How does a binder hold on to a surface where greasy side chains sit among charged ones? This site on a bacterial hydroxypyruvate isomerase is built mostly from loops, and it mixes tryptophan, phenylalanine and proline with many acidic residues and a few basic ones. Covering the nonpolar parts is generally favorable, but burying a charge without a partner is costly.

The target sequence: MTGKLKPSVCIDAVFGDLSVTDAVKRVHDTGIDAFEFWGWWDKDLAEIKRARDDHNMAISACCTKFVSLVDPAVRSDYLNGLEESIAAAKDLDCHTLISQVGDFRKGVPRAEQHDALVDGLTAAAALLEGTDITLVIEPLNELVDHAGYYLIHSDEAFQIVDKVNSPNVRVVFDIYHQQISEGHLIERITSGIDRIGHFHAAGNPGRHELDRGEIHYPSVFAAIAETNYQGYVGLEYWPVEPAEVGLNRIKTWFE

The starting binder, a nanobody: QVQLQESGGGLVQPGGSLRLSCAASGSVSGLIYMGWYRQTPGNQRELVATISPYDYERYADSLKGRFTISRENAENTVYLQMNSLKPEDTAIYYCKYTSISYSDYLEHYWGQGTQVTVSS

Backbone model:
């Protein structure tokens, strides 16, 4: 069977100048059936649900509240924000929550911070038990976008989710970030695919349309399509041309 | 704290022109959109035009062809040229800058607004 990937459009990135209502309509008009966004707390949930229902769309992902998870001192705040985010996700019929993990803590041994992440995510997994929601932690690049961020490499992310050992905790593999941080994309993706619950994609350099720059997305997507991955690929980029034009140009890569 | 200040509003005859400008009091890190919105009494703010740092422009459909957004690269200043003005263009016009934070969420900065009145 030829694999078929499911695109999703991050409306905060691709249509961040529009209202949710107008952005979701634009996504629908390109023939893409899913959208995602970052903060649920800075949006009107009723508007989101109306836009979803008006166009028969899926909501592929949104974020947890941004609290550091590498710092045990604020773990209770992280878990409280997660409880709120789980409630919002249930209300939205959204099954993926994206979590950052926080900045590297200077003066603290790295192994201690790794263990703090495992412990915090184990507590998070307990909150998610029995739900159909997956929490995905996100490695990010420190060279261009997130100087000082803790979780940079996919191997460490995979080790963490293996130690947590919960079906509700996975990784979002942001292909743009991991190209910058480590490269070797197809091998890392295919060898780690069982630990990946979501993808993000953008061109590099510039974080623009996927057919701009050095990443050969047709090859990367073909490799993902040969796996058993059934989730979404989130398009999370800054347009340099009309967004509908860029989305239509790459849409066939998901077929 | 970055503050936005609009200028260029006022009273104009139908068919006339105005040029709005928006200046920031300081640098806005992570800037991804600059734009103009307008509001009439009893209604929500509506998009007029936006421009990205890469000069991608978006306009409300009803205003395309009459209004032009532009920017000055070095100063992060945004302009709205309004031509062929009609009484229905009477509104408070707001400048908005949108930036991305380190934590990947949108920060929105609004000006205080400038009144545009097109006499009947």
């Amino acid at each position: 069977m030829t694999g078929k990937l499911k695109p999703s459009v991050c409306i905060d990135a691709v249509f961040g100048d529009l209202s949710v209502t107008d952005a979701v309509k634009r996504v629908h008009d390109t023939g893409i059936d899913a959208f995602e966004f970052w903060g649920w707390w800075d949006k009107d949930l009723a508007e989101i649900k109306r836009a979803r229902d008006d166009h028969n769309m899926a909501i592929s992902a949104c974020c947890t509240k941004f609290v550091s998870l590498v710092d045990p001192a604020v773990r209770s705040d992280y878990l409280n924000g997660l409880e709120e985010s789980i409630a919002a996700a249930k209300d939205l019929d959204c099954h993926t929550l994206i979590s950052q993990v926080g900045d590297f803590r200077k003066g603290v041994p790295r192994a201690e911070q790794h263990d703090a992440l495992v412990d915090g995510l184990t507590a998070a997994a307990a909150l998610l038990e029995g739900t159909d929601i997956t929490l995905v932690i996100e490695p990010l690049n420190e060279l261009v976008d997130h100087a000082g961020y803790y979780l940079i490499h996919s191997d460490e992310a995979f080790q963490i989710v293996d130690k947590v050992n919960s079906p509700n905790v996975r990784v979002v593999f942001d292909i743009y970030h991991q190209q910058i941080s480590e490269g070797h994309l197809i091998e890392r993706i295919t060898s780690g695919i069982d630990r990946i619950g979501h993808f993000h994609a953008a061109g590099n350099p510039g974080r623009h349309e996927l057919d701009r720059g050095e990443i050969h997305y047709p090859s990367v997507f073909a490799a993902i399509a040969e796996t058993n991955y059934q989730g979404y690929v989130g398009l999370e980029y800054w347009p340099v041309e009309p967004a509908e034009v860029g989305l239509n140009r790459i849409k066939t890569w998901f077929e | 704290q970055v503050q936005l200040q609009e200028s260029g509003g006022g009273l104009v005859q139908p068919g006339g022109s105005l040029r709005l400008s928006c200046a920031a009091s300081g640098s806005v890190s992570g800037l991804i959109y600059m734009g103009w919105y307008r509001q009439t009494p009893g209604n929500q703010r509506e998009l007029v035009a936006t421009i990205s740092p890469y000069d991608y422009e978006r306009y409300a459909d009803s205003l395309k062809g009459r209004f032009t957004i532009s920017r000055e690269n070095a100063e992060n200043t945004v302009y709205l040229q309004m031509n062929s003005l009609k009484p229905e263009d009477t509104a408070i016009y707001y400048c908005k800058y949108t930036s991305i934070s380190y934590s990947d969420y949108l920060e929105h900065y609004w000006g205080q607004g400038t009144q545009v009145t097109v006499s009947s």

Residues are numbered sequentially along each chain, not by an antibody scheme. All the structures and binding effects here are computed, and only experiments could confirm them. Each round mutates the working design, the best one so far, and is compared with it.

What happens on changing serine 103 to asparagine, in the binder's CDR3 loop? The predicted effect is positive, and this becomes the working design. Ser103 rests against the target's Phe66 and makes a backbone hydrogen bond to its Gln100, whereas Asn103 only grazes target Gln100 and His146. That hardly explains a gain, which may come from elsewhere, such as a new salt bridge between binder Arg58 and target Glu244.

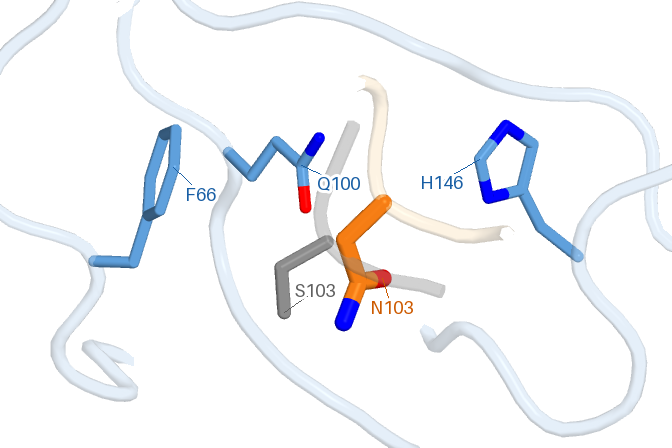
Serine 103 (gray) to asparagine (orange), with the target's Phe66, Gln100 and His146 in blue. Only one of the repeated predictions is pictured each time, with dashes for its possible hydrogen bonds; the text counts only contacts that most of the models share.

What about tyrosine 56 to arginine in CDR2, together with aspartate 104 to leucine in CDR3? The predicted effect is strongly negative, and neither is kept. In the working design, Tyr56 lies against target Pro242, while Asp104 touches target Trp38 and pairs with target Arg207. The variant cannot be placed reliably on the target. Losing that salt bridge could matter, but either mutation may be responsible.

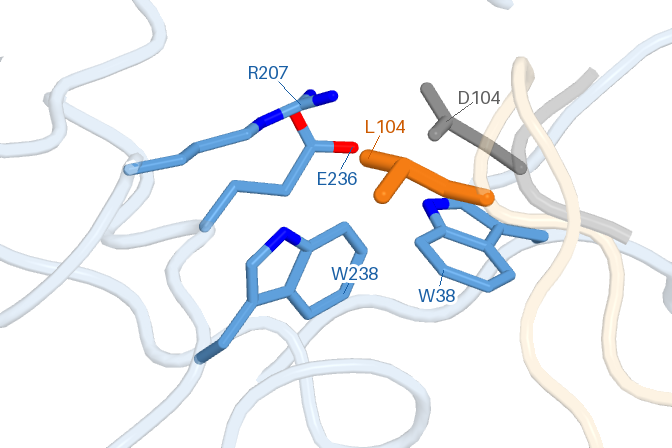
Aspartate 104 to leucine, overlaid on the earlier pose beside target Trp38, Arg207, Glu236 and Trp238.

How does CDR3 respond to isoleucine 100 to arginine plus tyrosine 102 to arginine? The pair has a positive predicted effect, and both carry forward. Arg100 keeps isoleucine's contacts with target Trp38 and Trp238, despite the like charge of target Arg207 nearby. Tyr102 makes a backbone hydrogen bond to target His146; Arg102 instead bonds to the backbone of target Ala147 and forms a salt bridge with target Asp103. Arginine plausibly suits this area by offering both a nonpolar stem and a positive tip, though neither mutation can be credited alone.

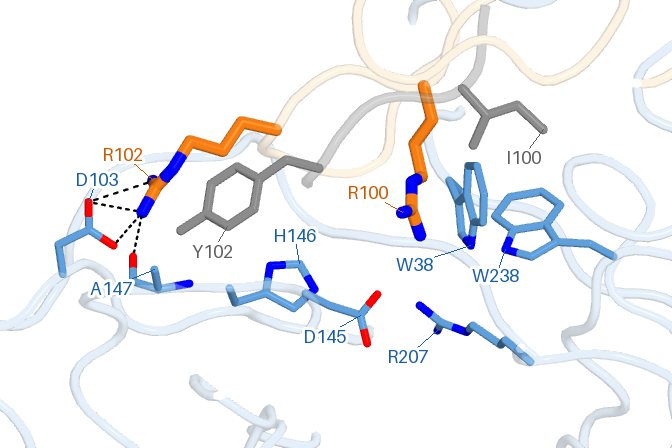
Isoleucine 100 and tyrosine 102 to arginine, among target Trp38, Asp103, Asp145, His146, Ala147, Arg207 and Trp238.

What does glycine 30 to asparagine do in CDR1? Its predicted effect is about neutral, so glycine stays. Some contacts shift elsewhere, but neither residue touches the target consistently.

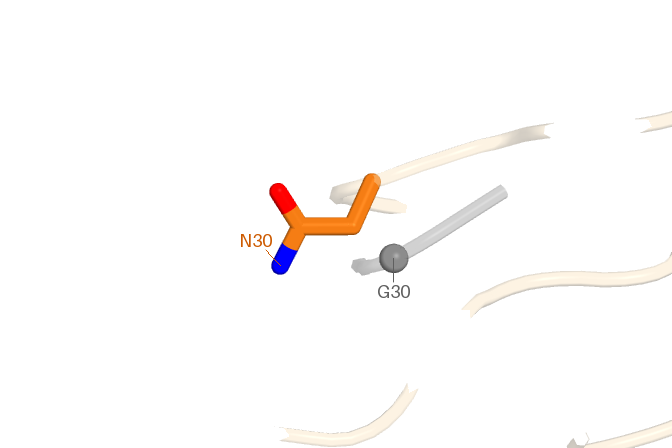
Glycine 30 to asparagine, with no target residue near enough to show.

And tyrosine 56 to valine, in CDR2? Here the predicted effect is positive, and valine joins the working design. Tyrosine lies along the target loop from Pro239 to Pro242, and the smaller valine still covers that loop's Val240, Glu241 and Pro242. A compact side chain may let the interface settle better: binder Arg58 regains a salt bridge to target Glu244, and binder Arg102 adds a backbone hydrogen bond to target His146.

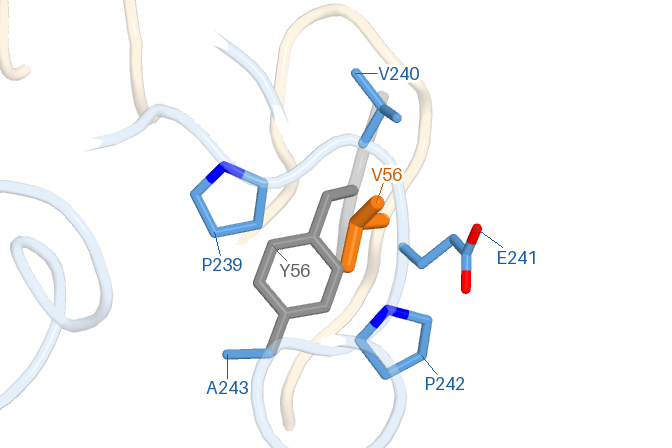
Tyrosine 56 to valine, beside the target stretch from Pro239 to Ala243.

What follows from serine 101 to glycine, in CDR3? The predicted effect is essentially neutral, and serine is retained. Although its neighbors both reach the target, this position makes no lasting contact with either residue in place.

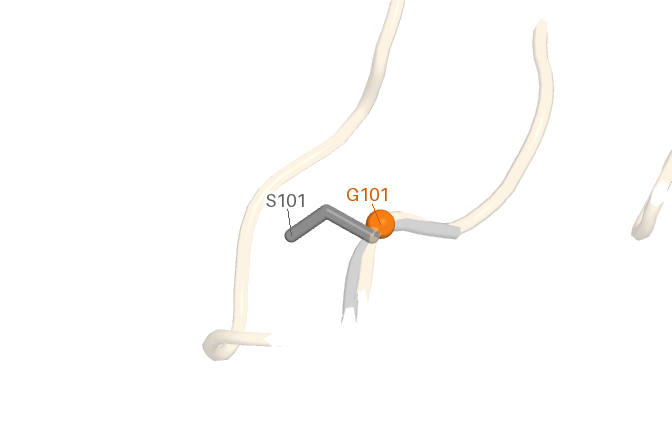
Serine 101 to glycine, with no target residue within drawing range.

Further along CDR3, what of tyrosine 105 to arginine with leucine 106 to glutamine? Together they have a strongly negative predicted effect and are dropped. Tyr105 normally leans on target Phe66, and Leu106 on target Trp38. No trustworthy pose emerges for the variant, perhaps because these more polar side chains are poorer covers for the two aromatic rings.

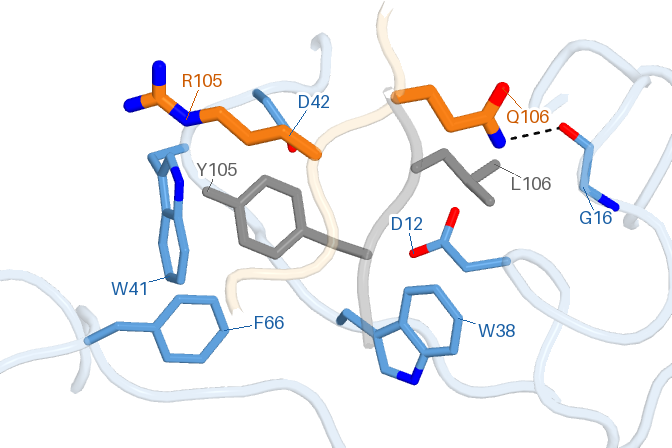
Tyrosine 105 to arginine and leucine 106 to glutamine, with target residues including Asp12, Trp38 and Phe66.

How does leucine 106 to phenylalanine fare? The predicted effect is strongly negative, so leucine remains. Phenylalanine keeps the contact with target Trp38 and also reaches target Asp12 and Gly16, while binder Arg58 loses its bridge to target Glu244. More contact need not mean a better fit, and the rigid ring may be too bulky here.

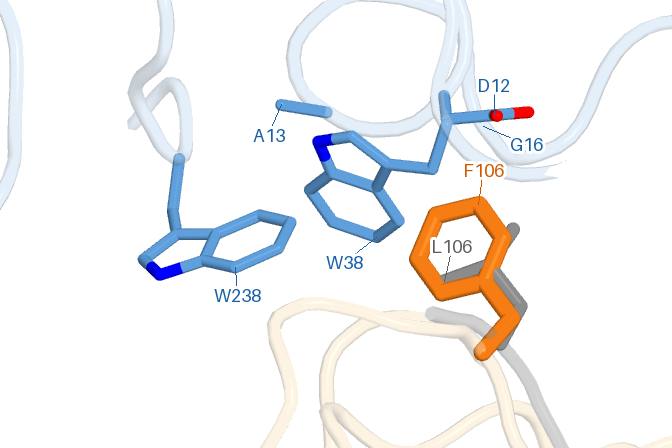
Leucine 106 to phenylalanine, near target Asp12, Ala13, Gly16, Trp38 and Trp238.

What if valine 56 to tyrosine is combined with asparagine 103 to aspartate? The predicted effect is negative, and the working design stands. Of valine's partners on the target, tyrosine keeps only Pro242. The binder's Asn103, by now resting on target Phe66, gives way to an aspartate with a backbone hydrogen bond to target Gln100. Undoing the earlier valine gain probably contributes, while the aspartate's share is unknown.

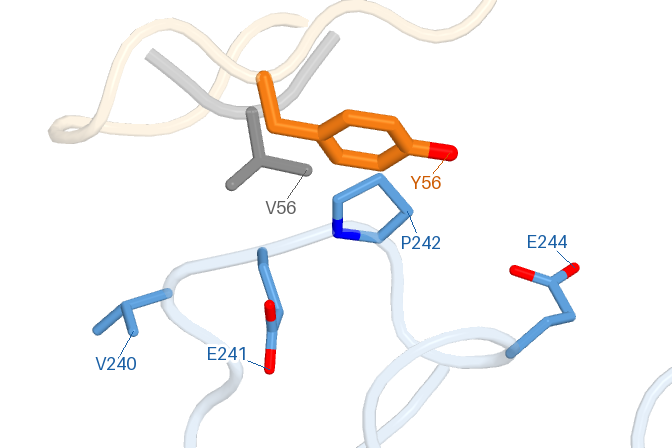
Valine 56 to tyrosine, alongside target Val240, Glu241, Pro242 and Glu244.

What comes of tyrosine 54 to methionine in CDR2, paired with tyrosine 105 to tryptophan in CDR3? This round is roughly neutral in predicted effect, and neither is adopted. Methionine loses tyrosine's hydrogen bond to target His208 but still sits against it and target Val240. Tryptophan takes over the contact with target Phe66. Both positions seem to tolerate another large, mostly nonpolar side chain.

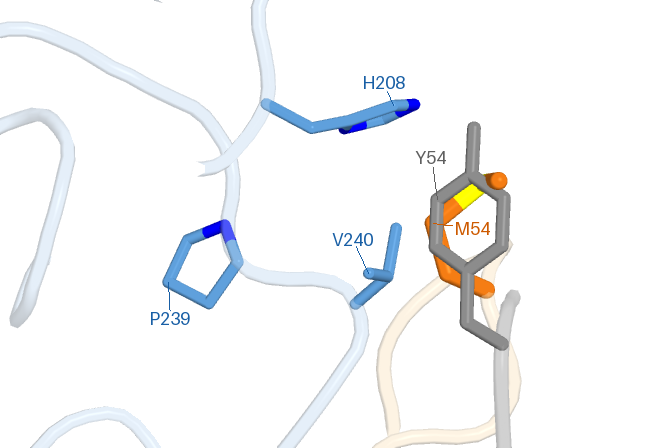
Tyrosine 54 to methionine, next to target His208, Pro239 and Val240.

How about tyrosine 54 to glycine? The mutation has a negative predicted effect and is set aside. Without a side chain, the position loses its hold on target His208 and Val240. Given the methionine result, the packing probably matters more than the hydrogen bond.

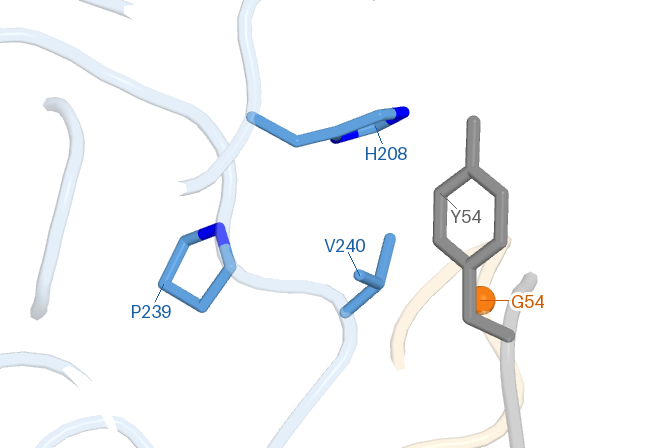
Tyrosine 54 to glycine, with target His208, Pro239 and Val240.

What do isoleucine 32 to phenylalanine in CDR1 and asparagine 103 to arginine in CDR3 do together? Their predicted effect is strongly negative, and both are discarded. Ile32 touches target Trp238 and Asn103 touches target Phe66, but the variant has no dependable pose to compare. Both replacements are larger, so crowding at either spot is a possible cause.

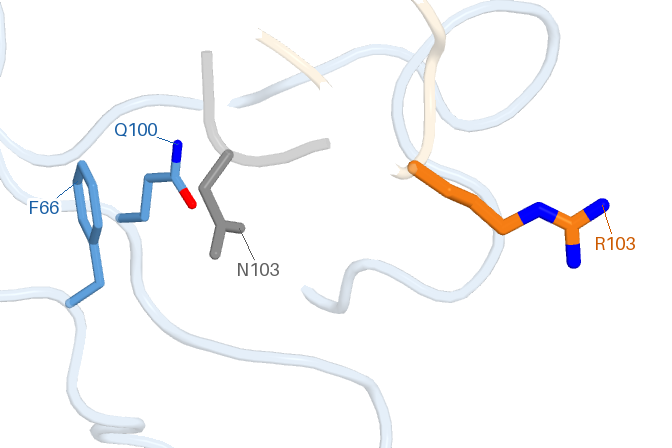
Asparagine 103 to arginine, overlaid on the earlier pose near target Phe66 and Gln100.

Where does tyrosine 105 to phenylalanine with leucine 106 to lysine lead? It leads to a strongly negative predicted effect, leaving the working design unchanged. The original residues cover target Phe66 and Trp38, while the variant's placement is uncertain. Putting a charge in place of leucine is the more drastic change and the likelier cause, but this round does not separate the two.

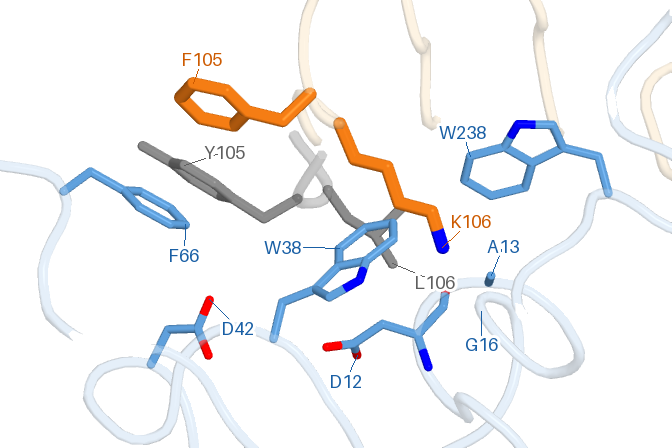
Tyrosine 105 to phenylalanine and leucine 106 to lysine, overlaid on the earlier pose with target residues including Trp38, Phe66 and Trp238.

What is the result of tyrosine 54 to arginine? The predicted effect is strongly negative, and tyrosine stays. Arginine still lies against target His208 and Val240, but without the hydrogen bond. Elsewhere, binder Arg58 and Arg100 lose their salt bridges to target Glu244 and Asp145, respectively, and binder Arg102 loses its backbone bond to target His146. Since even glycine costs less, the added charge may unsettle the wider interface.

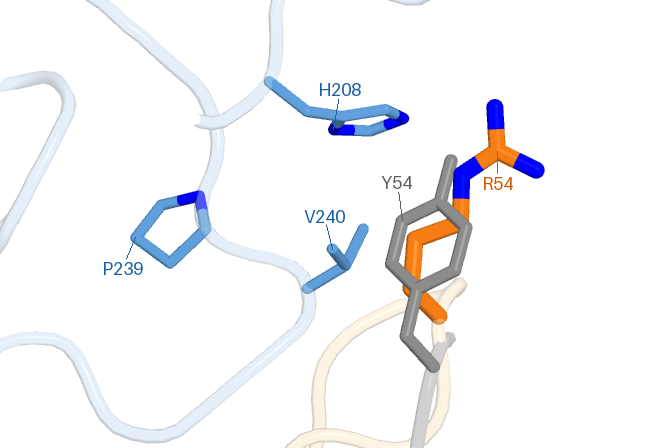
Tyrosine 54 to arginine, beside target His208, Pro239 and Val240.

What happens with arginine 58 to proline, in CDR2? With a strongly negative predicted effect, it is not kept. Arg58 rests on target Asp17 and Leu18 and forms salt bridges with target Asp17 and Glu244, whereas proline makes no stable contact. The binder shifts: its Thr50 and Ser52 find new partners, but its Tyr33 and Tyr37 let go of target Asp17. Both the lost charge and proline's backbone constraint could contribute.

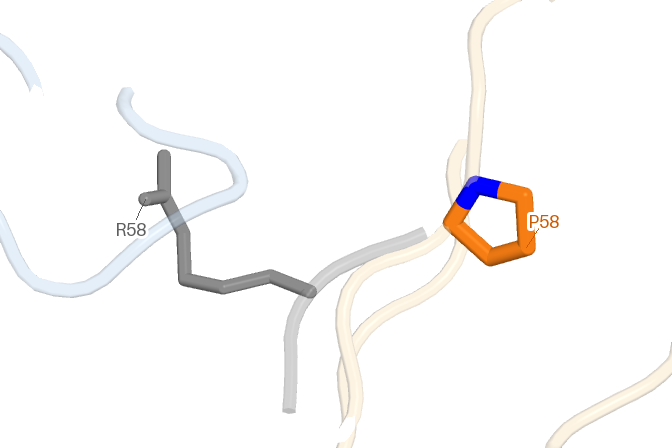
Arginine 58 to proline, with the earlier binder overlaid on the new pose and no target residue close enough to show.

The best design overall carries serine 103 to asparagine, isoleucine 100 to arginine, tyrosine 102 to arginine and tyrosine 56 to valine. It is predicted to be far better than the start, with moderate confidence in its modelled interface.

Its sequence: QVQLQESGGGLVQPGGSLRLSCAASGSVSGLIYMGWYRQTPGNQRELVATISPYDVERYADSLKGRFTISRENAENTVYLQMNSLKPEDTAIYYCKYTSRSRNDYLEHYWGQGTQVTVSS

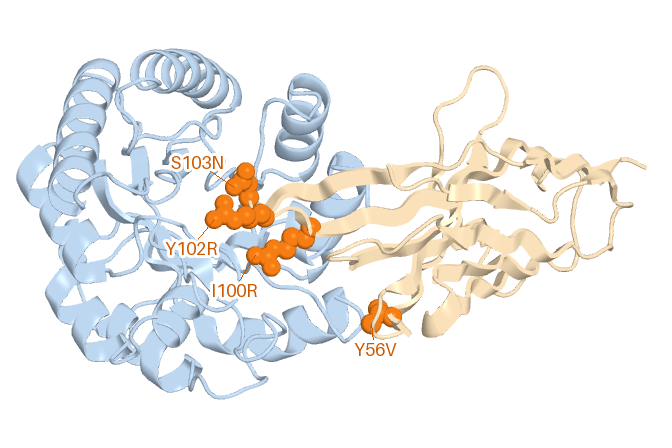
The final complex, with the target pale blue, the binder pale orange and the mutated side chains as orange spheres.

So what does this target want from a binder? The predictions favor covering its aromatic residues: binder Leu106 on target Trp38, a ring at binder 105 and Asn103 on target Phe66, and binder Ile32 on target Trp238. In CDR2, they favor a large uncharged side chain at 54 and a compact valine at 56.

They also favor matched charges around that packing. Binder Arg58 pairs with target Asp17 and Glu244, with binder Tyr33, Tyr37 and Thr50 helping to hold that aspartate. The binder's Arg100, Arg102 and Asp104 pair with the target's Asp145, Asp103 and Arg207, respectively.

The predictions disfavor glycine or arginine at binder position 54, proline at 58 and phenylalanine at 106. Polar replacements for Leu106 and the loss of Asp104 also look risky, though that evidence comes only from paired mutations.